Shaping a nanobody against a cupin domain

How can a binder cover exposed hydrophobic side chains while also satisfying an arginine and the backbone polar groups among them? That is the problem posed by this site on an (S)-ureidoglycine aminohydrolase cupin domain-containing protein from Archangiaceae. All structures here are computed, so every effect on binding is a prediction rather than a measurement.

Target sequence: MTSSNAVRARRMNVCSPGTSQDLSQLVSLGRPENLGGKTLGGRPEIFTRVDFRAGPMTAGLFVATQGRVEVTFPFTEHATILEGEVTLTDETGQTHTYRPGDSYFIQQGQVVIWEVHGERVIKSFFNIAEGFTG

Starting nanobody: EVQLVESGGGTVQPGGSLRLSCEVSGTISNILYMGWDRQAPGKQRELVATIYANGNTQYADSVKGRFAISRDKDKNTVYLEMNNLKPEDTAVYYCDVFVKTRSRPPSLYSWGQGTQVTVSS

Backbone model:
């Protein structure tokens, strides 16, 4: 085994297999208003586990408890629902309900109403923040 | 509008210490988290440390016990105290922030231009 620096040996950034729903590392972000969200109903709380962060990119888990929140998305996000049920409504009134295994894509700046049903929703996300201009 | 100014990088011998600073300015009403990632030559970026508004911290395994992240509650400034530095810590270190603004957009994720840390052996 070489002790030298293997300049081109690159490890993938890894969440170990089987840990995608490991909630022991969640960090409370408090109320949606802490992210600039506007609670329209209920008393939702939000949590995250940031698994990867590099410049404009972030990936991890996000949890929201029951409620309705208006969110202006601060980044472009692809996400897959892992647990729970959420109804998303965009600025045009287009409305869809997402359940485990469903994915969505929202562009930075879009305003979306998030309505979490039941106890909570858990999503796996990947974000890119646009805006080297701002 | 949010601006980040990183400082504190430089060259040190193995075993040395450096303190990085990242000052965040602009129309900010709250900081949800601040942190650091790094990129060594020829390697991918990796998360180094995060400090959340509630005081919780997160560290990469490779820096635990050697690095400490902290925040000045009266300023929008995050620090990374790096001790017992090793050649493998050589990298560009980037500050990242997730903030609530007083304007539009109501929240914003932003990152800095990076500061070089070199640990010469």
């Amino acid at each position: 085994m070489t002790s030298s620096n293997a300049v081109r040996a690159r490890r993938m950034n890894v969440c170990s297999p089987g840990t995608s729903q490991d909630l022991s590392q969640l960090v409370s972000l408090g109320r949606p208003e802490n992210l600039g969200g506007k609670t329209l109903g209920g008393r939702p709380e939000i949590f995250t586990r940031v698994d990867f962060r590099a410049g404009p990119m972030t990936a991890g888990l996000f949890v929201a408890t029951q409620g309705r929140v208006e969110v202006t998305f601060p980044f472009t996000e692809h996400a897959t629902i892992l647990e729970g049920e959420v109804t998303l409504t965009d600025e045009t009134g287009q409305t869809h309900t997402y359940r485990p295994g469903d994915s969505y894509f929202i562009q930075q700046g879009q305003v979306v109403i998030w309505e979490v049903h039941g106890e909570r929703v858990i999503k796996s996300f990947f974000n890119i923040a646009e805006g080297f201009t701002g | 509008e949010v601006q980040l100014v990183e400082s504190g990088g430089g060259t040190v011998q193995p075993g040395g210490s450096l303190r990085l600073s990242c000052e965040v300015s602009g129309t900010i009403s709250n900081i949800l988290y601040m942190g650091w990632d790094r990129q060594a030559p020829g390697k991918q970026r990796e998360l180094v440390a995060t400090i959340y508004a509630n005081g919780n911290t997160q560290y990469a395994d490779s820096v635990k016990g050697r690095f400490a992240i902290s925040r000045d509650k009266d300023k929008n400034t995050v620090y990374l105290e790096m001790n017992n530095l090793k050649p493998e810590d050589t990298a560009v270190y980037y500050c990242d922030v997730f903030v609530k603004t007083r304007s539009r957009p109501p929240s914003l994720y932003s990152w800095g231009q990076g500061t070089q840390v070199t640990v010469s052996s």

Numbering runs sequentially along each chain, with no antibody scheme. Each mutant is built from and compared with the template, the best design so far. Changes are always in the binder.

1. Q: In CDR2, Q58 hydrogen-bonds to the backbone of target V50. What does Q58E do? A: Predicted binding is about the same, and the template stays. Glutamate keeps the bond and rests against target V27 and V50. The pose shifts, trading contacts elsewhere, so gains and losses may cancel.

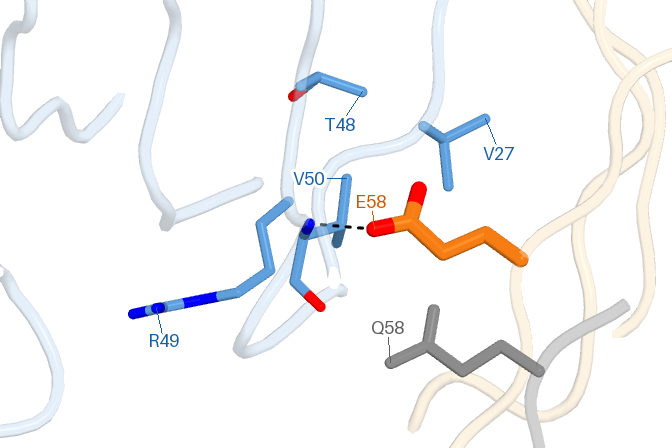
Q58E beside target V27, T48, R49 and V50, with the old side chain gray, the new one orange and target residues blue. Each close-up shows one of several predicted models, with close polar atoms joined by dashes; the text counts only contacts that most of the models share.

2. Q: Y52, also in CDR2, lies against target V27. How does Y52H fare? A: It is predicted to weaken binding greatly. No reliable pose emerges, so we can only infer that the smaller, more polar ring covers this hydrophobic spot poorly.

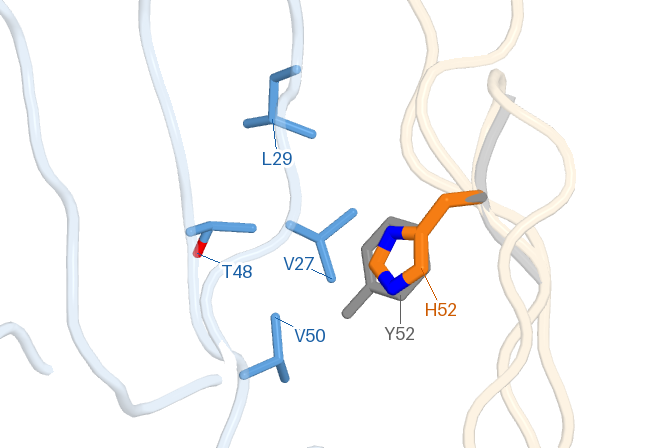
Y52H laid onto the template's pose, near target V27, L29, T48 and V50.

3. Q: Binder T50 hydrogen-bonds to target R53, Y52 meets target V27, and S107 in CDR3 touches target L35 and bonds to its backbone. What about T50W/Y52T/S107W? A: This mutant comes out far behind in the prediction, with no trustworthy pose. The tryptophans may crowd the interface, but we cannot separate that from losing the tyrosine.

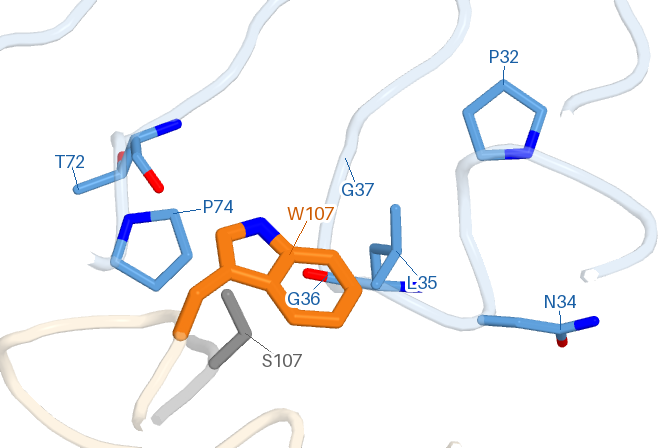
S107W laid onto the template's pose, near target L35, G36, T72 and P74.

4. Q: L32 in CDR1 contacts target N34 and L35, binder N54 grazes target V27 and S28, and binder Q58 bonds to target V50. What follows from L32Q/N54Y/Q58K? A: The changes are predicted to diminish binding sharply. The binder cannot be placed with confidence, so contacts do not identify a cause.

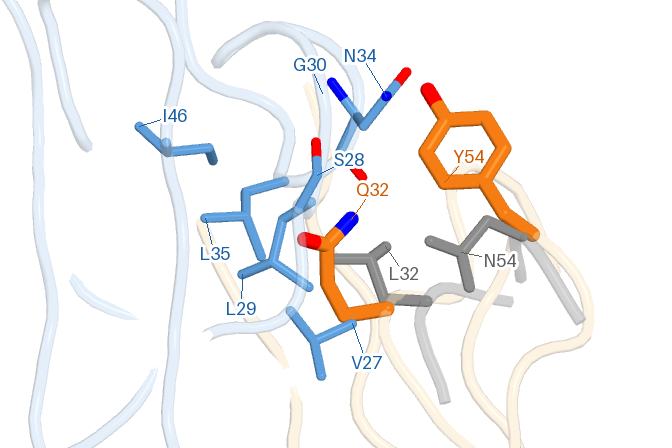
L32Q/N54Y laid onto the template's pose, near target V27, S28, N34 and L35.

5. Q: Y33 in CDR1 rests on target V50. What happens with Y33L? A: Predicted binding weakens greatly, and the pose becomes uncertain. Leucine is hydrophobic too, which suggests that tyrosine's reach, flat ring or hydroxyl matters here.

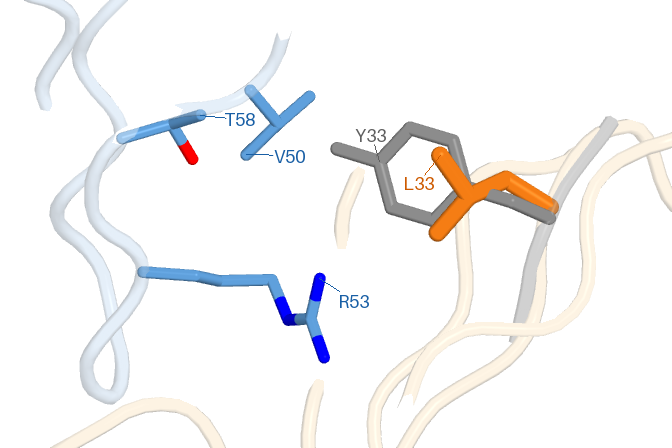
Y33L laid onto the template's pose, near target V50, R53 and T58.

6. Q: In CDR2, N54 and N56 both brush target V27, while binder S107 bonds to target L35. Where does N54H/N56F/S107F land? A: Far behind in the prediction, without a dependable pose. Rings may be too bulky in place of these small polar groups, though no change is tested alone.

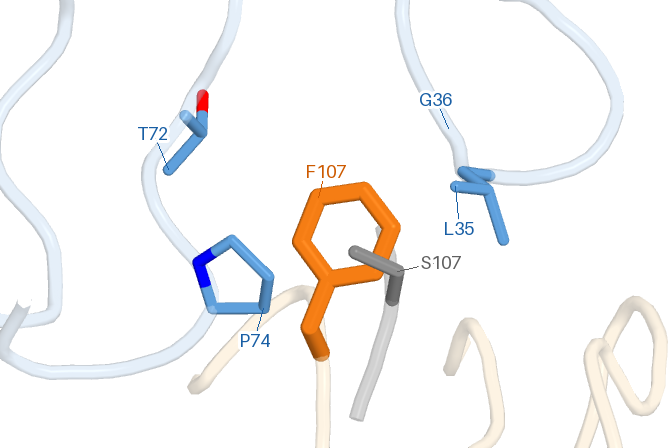
S107F with target L35, G36, T72 and P74.

7. Q: P106 in CDR3 sits against target G36 and T72. What does P106T do? A: It is predicted to strengthen binding and becomes the template. The pose shifts: T106 meets target Q108 and G109, binder Y52 and N54 reach target L29, and N54 bonds to the backbone of target S28. Removing proline's backbone constraint may let the binder settle differently.

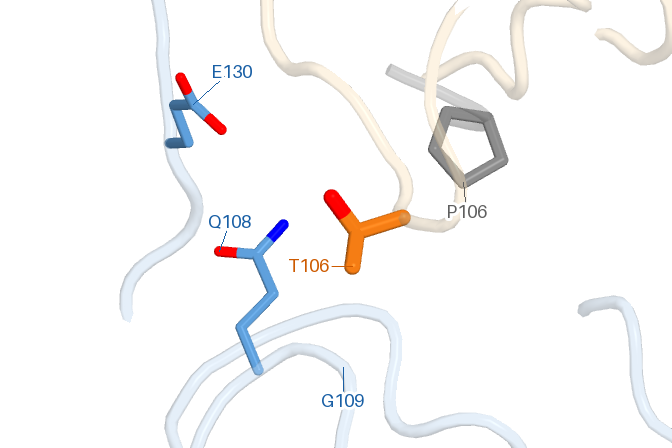
P106T near target Q108, G109 and E130, with the old binder laid onto the new pose.

8. Q: T50 in CDR2 hydrogen-bonds to target R53. How does T50H compare? A: It comes out ahead in the prediction and is carried forward. Histidine keeps the bond and also lies against the arginine. Binder Y52 now bonds to R53 too, and T106 to the backbone of target F73, although binder Q58 loses its bond. A neutral histidine can accept a hydrogen bond and offer a flat face, which plausibly suits arginine.

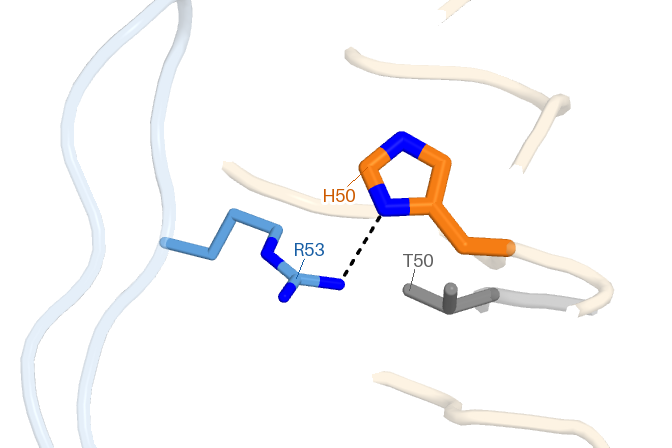
T50H with target R53.

9. Q: Binder Y33 now touches target R53. In CDR3, R104 forms a salt bridge with target E130 and contacts target F132, while T106 engages target F73, Q108 and G109. What about Y33F/R104L/T106S? A: This mutant is predicted to diminish binding severely, and no clear pose results. It removes a hydroxyl, a charge and a methyl group, any of which might matter.

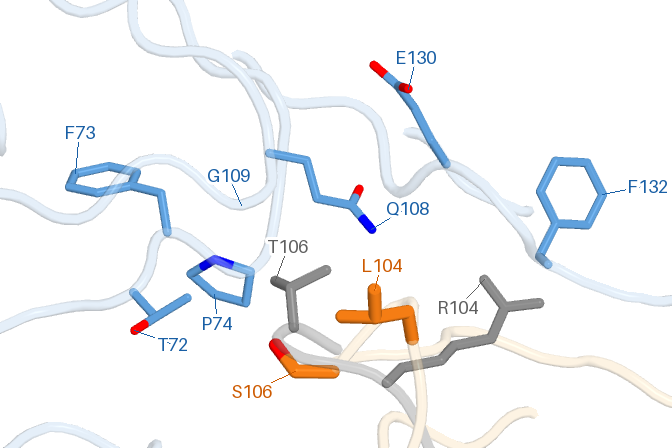
R104L/T106S near target F73, Q108, G109, E130 and F132.

10. Q: Along CDR3, T106 bonds to target F73, and S107 to target Q108. Binder Y109 covers target G55, P56 and G131, bonds to G55, and pairs backbones with target E130 and F132. What does T106L/S107K/Y109N do? A: Predicted binding is much weaker. In a shifted pose, L106 has no lasting contact and N109 only grazes target F132. K107 takes up the G55 site, close to the like charge of target R53. Repulsion and the missing ring may both contribute.

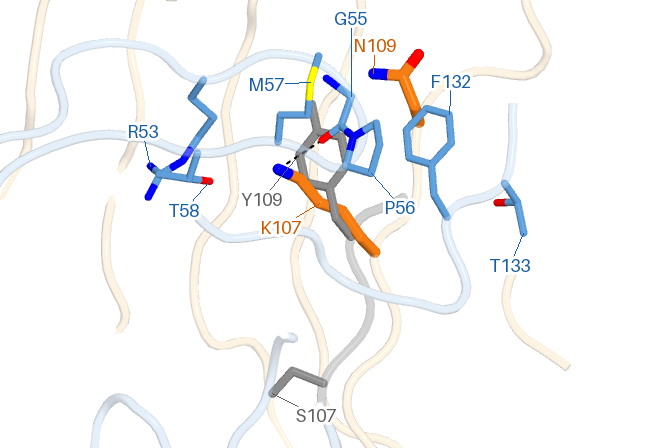
S107K/Y109N near target R53, G55, P56 and F132, with the old binder laid onto the new pose.

11. Q: Binder N54 engages target S28 and L29, L108 touches target F132, and Y109 covers target G55, P56 and G131. How does N54E/L108F/Y109V fare? A: It comes out behind in the prediction. E54 bonds to target N34 instead, and F108 contacts target E130 and F132. V109 retains the backbone pairing and the P56 contact but gives up G55 and G131, a possible source of the loss.

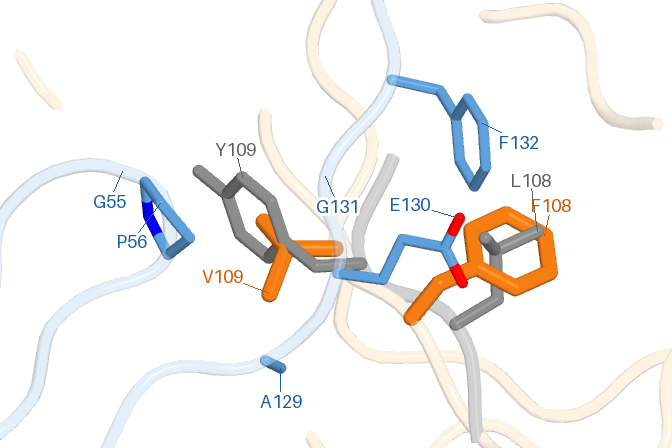
L108F/Y109V near target G55, P56, E130, G131 and F132.

12. Q: Binder Y109 reaches target G55 and P56 while its backbone pairs with target E130 and F132. What happens with Y109G alone? A: It is predicted to weaken binding greatly. Glycine merely skims target A129, F132 and T133, and the pairing disappears. Since valine kept that pairing and asparagine did not, a hydrophobic, strand-favoring side chain may help hold this backbone in place.

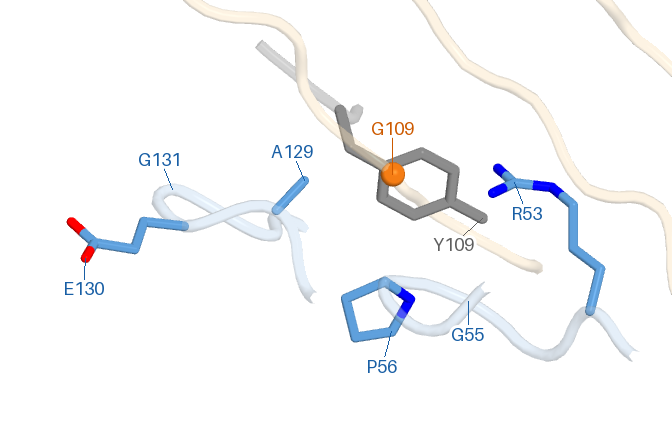
Y109G near target R53, G55, P56, A129, E130 and G131.

13. Q: Binder L32 touches target L35, Q58 rests on target V50, and V99 in CDR3 has no consistent target contact. What follows from L32Y/Q58E/V99A? A: The set is predicted to boost binding and becomes the template. Y32 spans target L35 and G36, E58 stays on target V50, and A99 still lacks a steady partner. Tyrosine's wider coverage is a tempting explanation, but Q58E was neutral only on an earlier template, and V99A could act through loop shape.

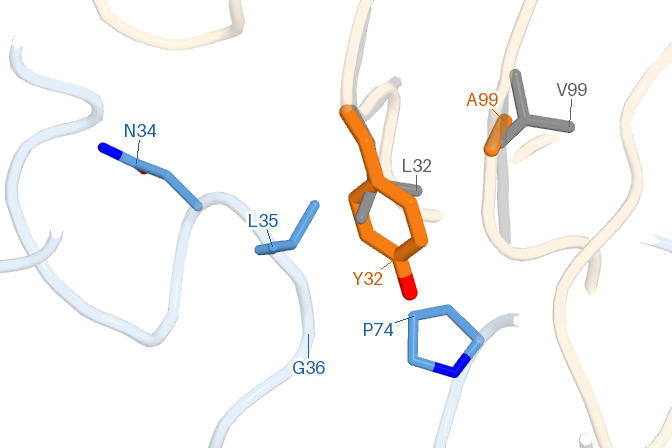
L32Y/V99A with target N34, L35, G36 and P74.

14. Q: Binder N54 and N56 both bond to the backbone of target S28, and L108 lies on target F132. Where does N54G/N56G/L108V land? A: In the prediction it falls far behind. V108 still touches F132, and binder E58 gains a salt bridge to target R53, but the glycines scarcely reach the target. Lost hydrogen bonds and a looser CDR2 are plausible causes.

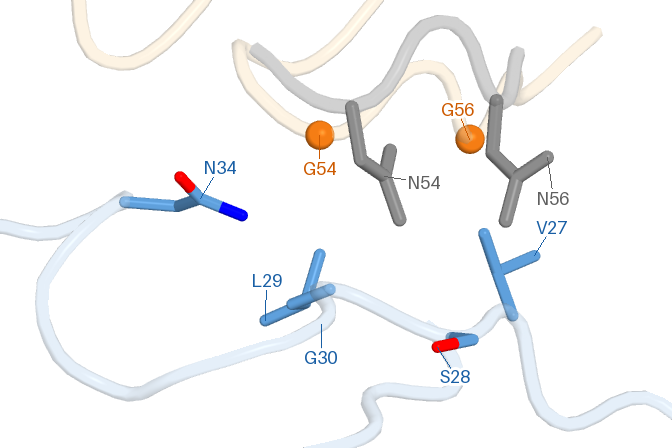
N54G/N56G near target V27, S28, L29, G30 and N34.

15. Q: In this template, binder R104 leans on target F132. What does R104P do? A: Predicted binding is essentially unchanged, and the template stays. Proline makes no persistent target contact, suggesting that the arginine's contact contributes little here.

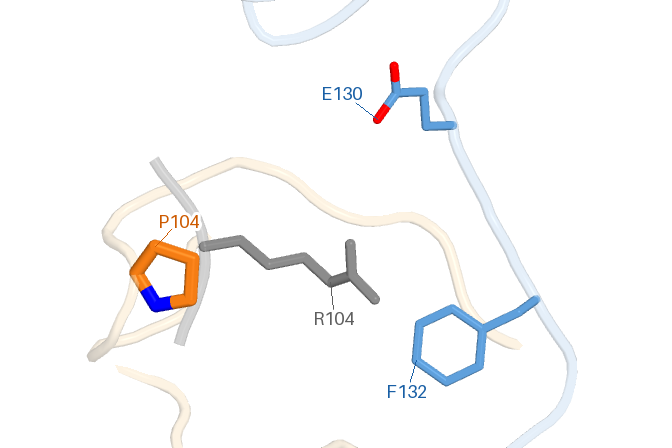
R104P with target E130 and F132.

The best design carries L32Y/T50H/Q58E/V99A/P106T. It comes out far ahead of the start in the prediction, with a confidently modelled interface.

Final sequence: EVQLVESGGGTVQPGGSLRLSCEVSGTISNIYYMGWDRQAPGKQRELVAHIYANGNTEYADSVKGRFAISRDKDKNTVYLEMNNLKPEDTAVYYCDVFAKTRSRPTSLYSWGQGTQVTVSS

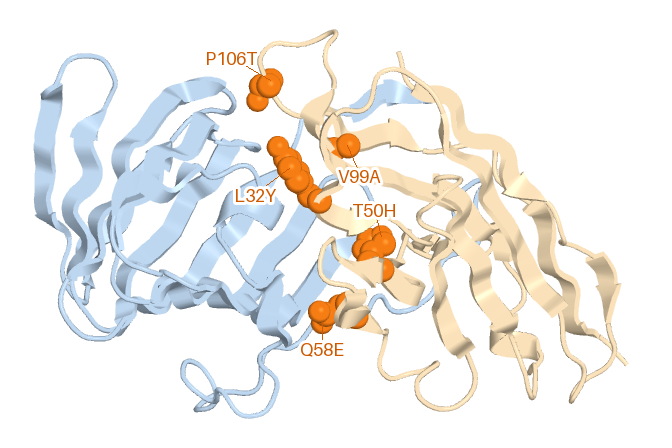
The final complex, with the target pale blue, the binder pale orange and side chains that differ from the start as orange spheres.

So what does this target want? Around target R53, the predictions favor polar rings: binder H50, Y33 and Y52. They favor tyrosine at binder position 109, covering target G55 and P56, while its backbone and that of binder W111 pair with the target's E130 to G134 stretch. Threonine is preferred over proline at binder position 106. With less certainty, because the changes came in groups, they favor binder Y32 over target L35, asparagines at 54 and 56 facing target S28, and a small polar residue at 107.

Binder positions 58 and 104 appear more tolerant. The predictions argue against shrinking the tyrosines at 33, 52 or 109 and, more tentatively, against glycines at 54 and 56 or a bulky or positive side chain at 107.